User: The target is a helix-turn-helix domain-containing protein from the Burkholderia cepacia complex.

Target sequence: MSKHHAHTEYFRDGLVVSPSGAELRAIRLSLSLTQPEAAKVVHVDTRTWQKWEGDERGMHPAYLELFLIKTGV

Starting minibinder: MSEETREYIIELIRRIERLEGVLAFLDSAIREAKARIKELKAGERGEEAEEEIKDLRRFLTVLYELREIFREDKAELERELREAMA

Computed backbone of the complex, before any changes:
Amino acid sequence: MSKHHAHTEYFRDGLVVSPSGAELRAIRLSLSLTQPEAAKVVHVDTRTWQKWEGDERGMHPAYLELFLIKTGV
Amino acid sequence: MSEETREYIIELIRRIERLEGVLAFLDSAIREAKARIKELKAGERGEEAEEEIKDLRRFLTVLYELREIFREDKAELERELREAMA
């Protein structure tokens, strides 16, 4: 039995690779999360999350890694 | 030792080695974030510097949480490895 979360093909340098804004939006919507709910998972404000989804700011891979672990992806 | 057990042990070792690399990367990122905060505190503390310090502190919280998660995962794999090799 796997005792660890499966990691996606996004891993690079030991962490997931930053997604595009569109990829991030798709992940969030697949989990039925609002932007504020997703932002809370990784300790950022909603505006920061919105900038990531809009490709206005890059999402550091650590944020995505924590997000995927905490939401069970 | 059966083939299945041998394959399981090899996979555990590979997963442990991957986690060691991730933990080293996280330690480096933590050091860099802390050094940047120290640099900002030594310079002019305007609105932009204060905002960056706040962002870095939030980022450090994330890195510490990840490090703890991966340390626990590694410890569990190490226990499984010891048990499989016993």
């Amino acid at each position: 039995m796997s005792k660890h979360h499966a990691h996606t093909e996004y891993f690079r340098d030991g962490l997931v690779v930053s997604p595009s804004g569109a990829e991030l939006r798709a992940i969030r919507l697949s989990l039925s999360l609002t932007q504020p709910e997703a932002a809370k998972v990784v300790h950022v404000d909603t505006r920061t999350w919105q900038k990531w989804e809009g490709d206005e700011r890059g999402m550091h891979p650590a944020y995505l890694e924590l997000f995927l672990i905490k939401t069970g992806v | 030792m059966s083939e299945e057990t041998r394959e399981y042990i090899i996979e555990l070792i590979r997963r442990i080695e991957r986690l060691e690399g991730v933990l080293a990367f996280l330690d480096s990122a933590i050091r860099e974030a802390k050094a940047r905060i120290k640099e900002l505190k030594a310079g002019e503390r305007g609105e932009e510097a204060e905002e960056e310090i706040k962002d870095l502190r939030r980022f450090l919280t994330v890195l510490y949480e990840l490090r703890e998660i991966f340390r626990e995962d590694k410890a569990e794999l190490e226990r499984e490895l010891r048990e499989a090799m016993a």

Expert: The structures and binding effects here are model predictions, so experiments might show something different.

User: What does Arg15Lys + Arg58Glu do in the first trial?

Expert: Binder Arg15, in helix 1, has no steady target contact, while Arg58, in helix 2, forms a salt bridge with target Asp45. The variant scores below its parent, the starting design, and cannot be placed confidently on the target. Glu58 may repel Asp45, though the two changes are not tested separately.

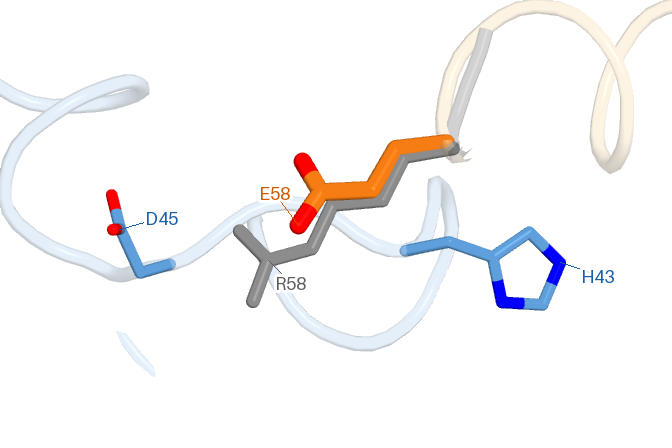
Arg58Glu is overlaid on the parent's pose, with the old side chain gray, the new one orange, and target His43 and Asp45 blue. Dashes in these pictures mark polar contacts in a single prediction; the text follows the consensus of the predictions, so the two can differ.

User: What about Arg58Asn alone?

Expert: This replaces the same partner of target Asp45. Computed binding holds about level, and the parent stays. Asn58 only grazes target His43, which suggests that the salt bridge is dispensable.

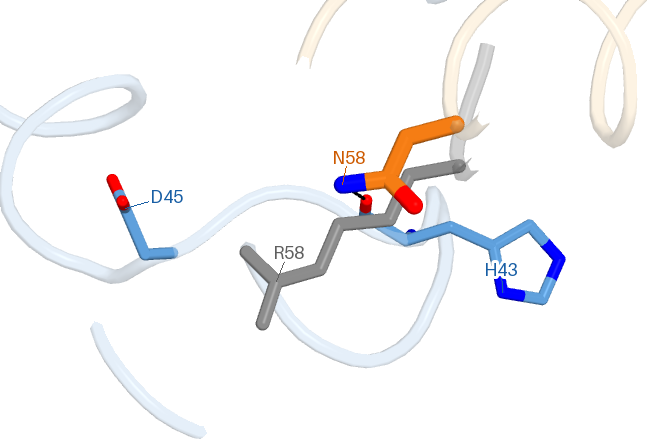
Arg58Asn is shown with target His43 and Asp45.

User: How does Val62Ala fare?

Expert: Binder Val62, in helix 2, rests against target His43, Tyr63 and Leu66. Computed binding goes down, so valine stays. No reliable arrangement of the complex emerges, perhaps because this parent depends on the packing that valine's two methyl groups supply.

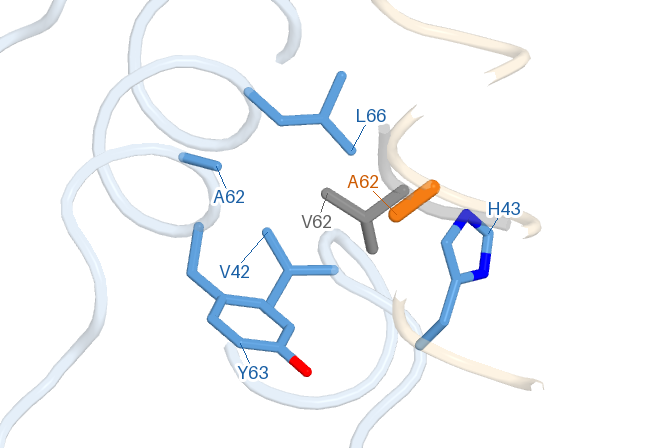
Val62Ala is overlaid on the parent's pose beside target His43, Tyr63 and Leu66.

User: And Glu17Arg + Asp73Thr?

Expert: Neither Glu17 in binder helix 1 nor Asp73 in helix 2 touches the target consistently. The variant scores about the same as the parent and is not kept. The new residues make no lasting contact either, which probably explains why their altered charges matter little.

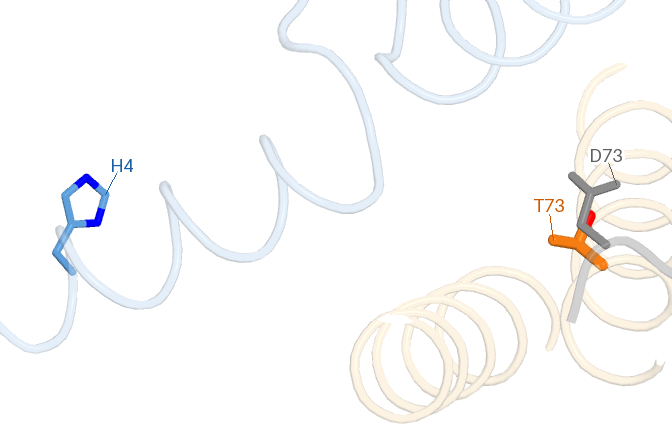
Asp73Thr is shown with target His4.

User: What happens with Phe70Lys?

Expert: Binder Phe70, in helix 2, lies against target Glu65 and Ile69. The variant scores above the parent and takes its place. Lys70 still packs against target Glu65 and adds a salt bridge to it, so a positive charge likely suits this acidic neighbor better than an aromatic ring. Elsewhere, binder Arg18 gains contact with target Asp13, and binder Phe25 leaves target Leu15.

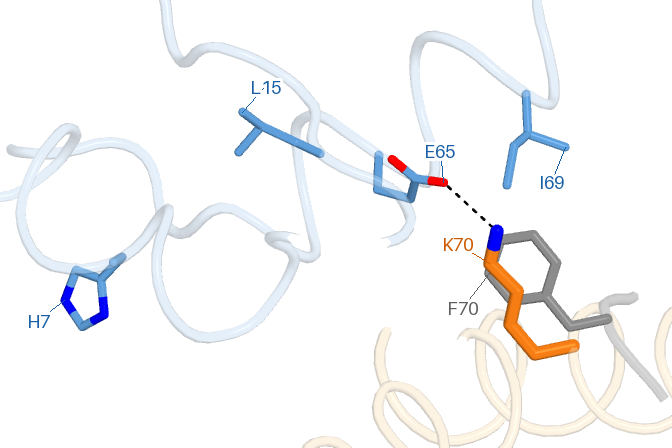
Phe70Lys appears with target Glu65 and Ile69.

User: What does Leu66Tyr do?

Expert: Binder Leu66, in helix 2, sits against Ala62, Glu65 and Leu66 on a target helix. Computed binding goes down sharply, and leucine is retained. The prediction gives no dependable placement for the variant. Tyrosine's ring is plausibly too bulky for the space between the helices.

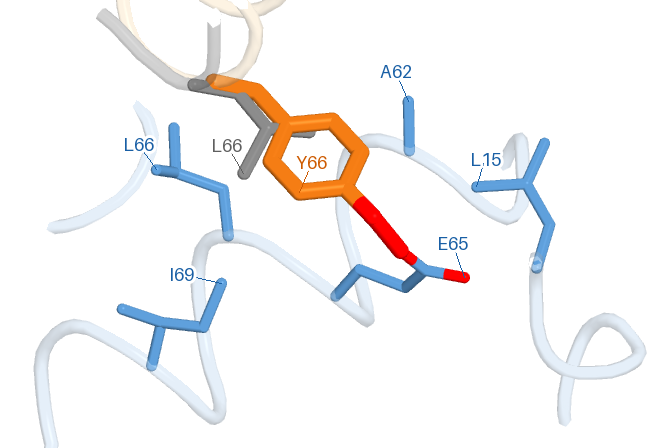
Leu66Tyr is shown among target Ala62, Glu65, Leu66 and Ile69.

User: How about Asp55Met?

Expert: Binder Asp55, in helix 2, makes a salt bridge with Arg57 in a target loop. This trial scores below the parent and is set aside. Met55 finds no steady partner, and contacts from binder Phe25 to target Tyr10 and binder Thr61 to target His43 disappear. Losing the charge pair is the likely cost.

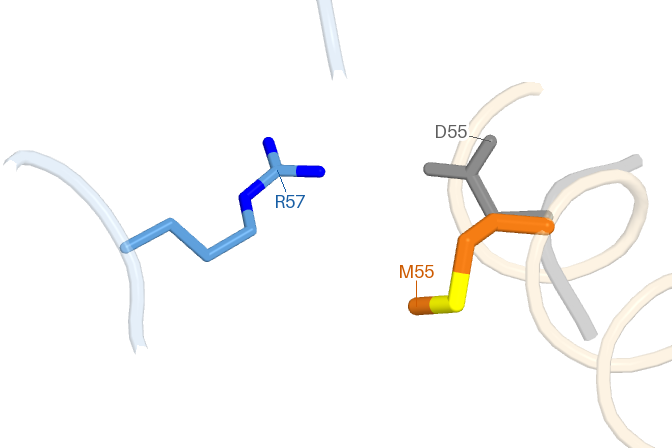
Asp55Met is shown with target Arg57.

User: What comes of Phe59Leu?

Expert: Binder Phe59, in helix 2, leans on target His60 and Tyr63. Computed binding is essentially unchanged, so phenylalanine stays. Leu59 touches both residues and adds a backbone hydrogen bond to Tyr63, suggesting that an aromatic ring is not required. Binder Val62 also reaches target Ala62, while binder Arg18, Phe25 and Thr61 lose contact with target Asp13, His60 and His43, respectively.

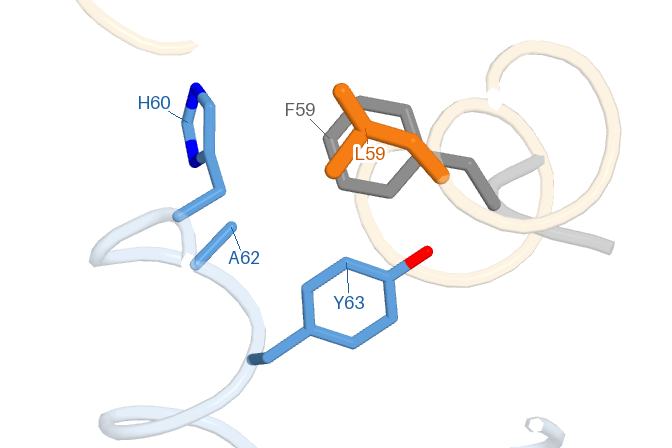
Phe59Leu appears beside target His60, Ala62 and Tyr63.

User: And Phe59Ile + Leu66Val?

Expert: Binder Phe59 covers target His60 and Tyr63, and binder Leu66 meets target Ala62, Glu65 and Leu66. The pair scores far below the parent and is dropped, with no trustworthy complex predicted. Both new side chains branch close to the backbone, which could weaken the helix and shorten their reach, but neither can be blamed individually.

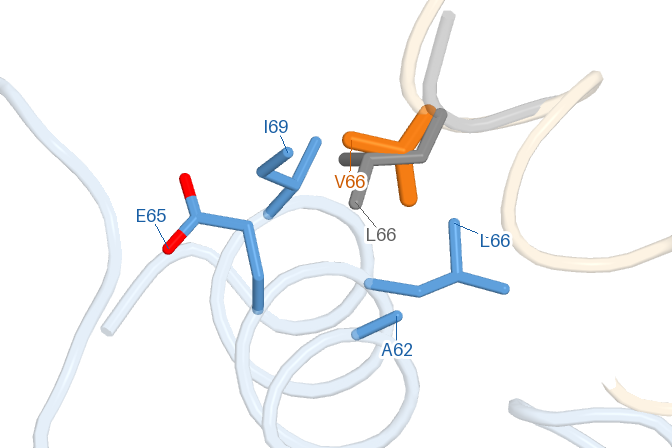
Leu66Val is shown with target Ala62, Glu65, Leu66 and Ile69.

User: What does Thr61Gln + Ile69Val give?

Expert: In binder helix 2, Thr61 touches target His43, and Ile69 touches the target's own Ile69. Computed binding goes down, so the parent stands. Both new residues keep those partners. Binder Arg15 gains a salt bridge to target Asp13 and binder Leu19 packs there too, while binder Phe25 loses target Tyr10 and Phe11. These contacts do not clearly explain the decline.

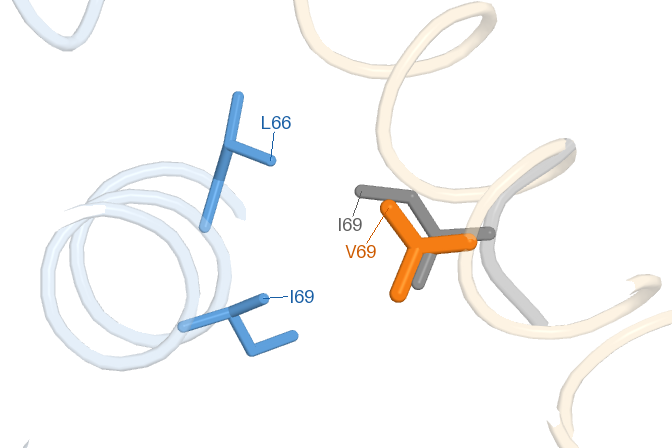
Ile69Val appears with target Leu66 and Ile69.

User: How does Phe59Tyr + Glu65Lys turn out?

Expert: Binder Phe59 rests on target His60 and Tyr63. Binder Glu65, also in helix 2, hydrogen-bonds to target His43, packs against target Leu66 and Lys70, and forms a salt bridge with that lysine. Computed binding goes down steeply, and neither change is kept. The variant has no convincing docked position. Repulsion between the new lysine and target Lys70 is a reasonable guess, although tyrosine's hydroxyl may contribute.

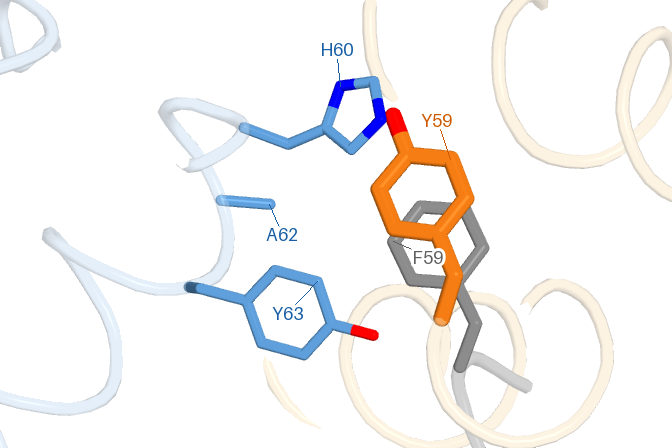
Phe59Tyr is shown beside target His60, Ala62 and Tyr63.

User: What about Phe25Tyr + Ala29Glu?

Expert: In binder helix 1, Phe25 contacts target Tyr10, Phe11 and His60, while Ala29 has no steady partner. Scoring above the parent, this variant becomes the new one, carrying Lys70 along. Tyr25 packs against target Leu15 and His60, and both Tyr25 and Glu29 hydrogen-bond to His60. Those bonds probably help secure this target loop, though the credit cannot be divided between the changes.

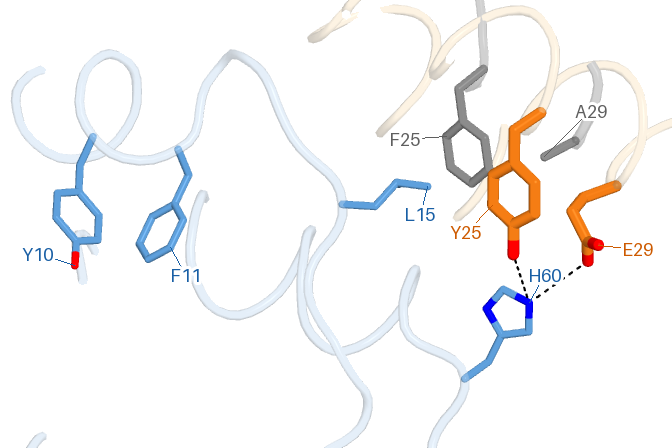
Phe25Tyr + Ala29Glu is shown with target Tyr10, Phe11, Leu15 and His60.

User: What does Glu65His do?

Expert: Binder Glu65 still engages target His43, Leu66 and Lys70. The variant scores far below the parent, so glutamate remains. His65 keeps the packing against target Leu66 and Lys70 but makes neither the hydrogen bond nor the salt bridge. Binder Glu29 also loses its bond to target His60, and binder Lys70 its packing against target Glu65. The carboxylate appears to supply something that packing alone cannot.

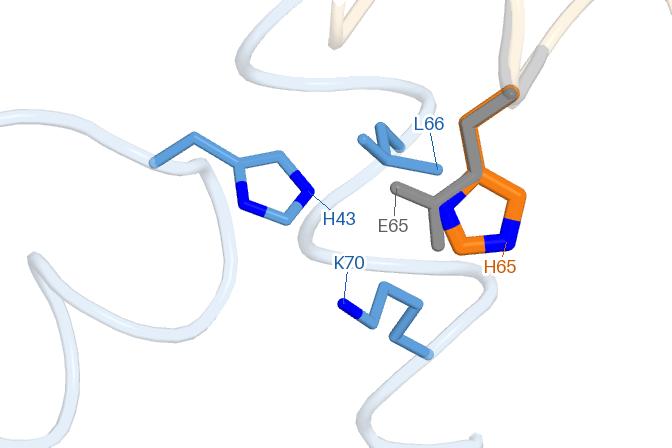
Glu65His appears with target His43, Leu66 and Lys70, with the parent overlaid on the new pose.

User: And Val22Asp?

Expert: Binder Val22, in helix 1, sits against target Gly14. Computed binding goes down by a wide margin, and the change is discarded. The binder shifts, with Asp22 near the similarly charged target Glu65. Again, binder Glu29 loses its bond to target His60 and binder Lys70 its packing against target Glu65. Charge repulsion in place of a nonpolar contact is the likely cause.

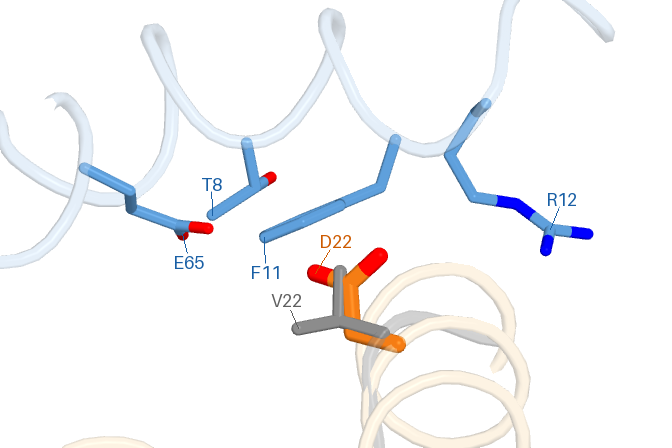
Val22Asp appears with target Phe11, Arg12 and Glu65, with the parent overlaid on the new pose.

User: How does Val62Ala fare on the current parent?

Expert: Binder Val62 touches target His43, Tyr63 and Leu66, as before. This time computed binding goes up, and the variant becomes the parent. Ala62 contacts only Tyr63, while binder Arg58 gains packing against target Asp45 and binder Phe59 a backbone hydrogen bond to Tyr63. The same change hurts the starting design, so context matters. With Tyr25, Glu29 and Lys70 anchoring the binder, a smaller side chain may let helix 2 settle closer.

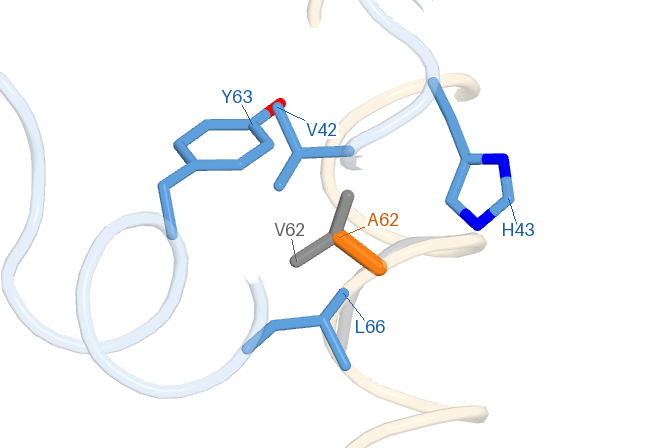
Val62Ala appears with target Val42, His43, Tyr63 and Leu66, with the parent overlaid on the new pose.

User: What happens with Phe59Ile + Glu65Thr?

Expert: Binder Phe59 lies against target His60 and Tyr63, with its backbone bond to the latter, and binder Glu65 holds target His43, Leu66 and Lys70. The pair scores far below the parent and is not adopted. Its position on the target is unresolved. Losing the carboxylate would fit the Glu65His result, but isoleucine may also be costly.

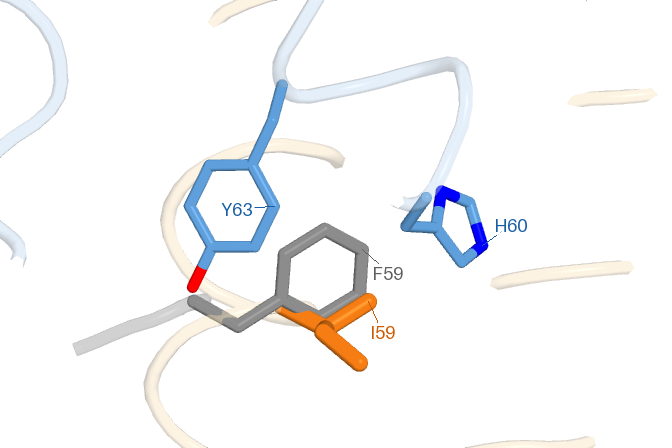
Phe59Ile is shown with target His60 and Tyr63.

User: Which design is best overall?

Expert: The one carrying Phe25Tyr + Ala29Glu + Val62Ala + Phe70Lys scores far above the start, and its interface is predicted with confidence.

Its sequence: MSEETREYIIELIRRIERLEGVLAYLDSEIREAKARIKELKAGERGEEAEEEIKDLRRFLTALYELREIKREDKAELERELREAMA

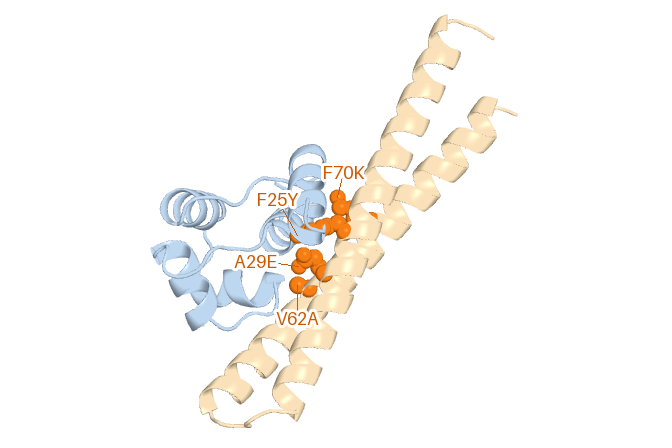
The whole final complex shows the target in pale blue, the binder in pale orange, and side chains that differ from the start as orange spheres.

User: What does this target want from a binder?

Expert: Along binder helix 2, the predictions favor complementary charges: Glu65 for target Lys70 and His43, Lys70 for target Glu65, and Asp55 for target Arg57. Binder position 58 tolerates neutral asparagine.

They also favor well-sized nonpolar side chains on the binder: phenylalanine or leucine at 59 against target His60 and Tyr63, leucine at 66 against the target helix, and valine at 22 near target Phe11 and Gly14. Binder Tyr25 and Glu29 are favored as a pair that hydrogen-bonds to target His60. At binder position 62, alanine is preferred with that pair and Lys70 present, and valine in the starting design.

The clearest things to avoid in the binder, by computed binding, are aspartate at 22, tyrosine at 66, and loss of the acid at 55 or 65. Isoleucine or tyrosine at 59, valine at 66 or 69, glutamine at 61 and glutamate at 58 are suspect too, but each is seen only alongside another change.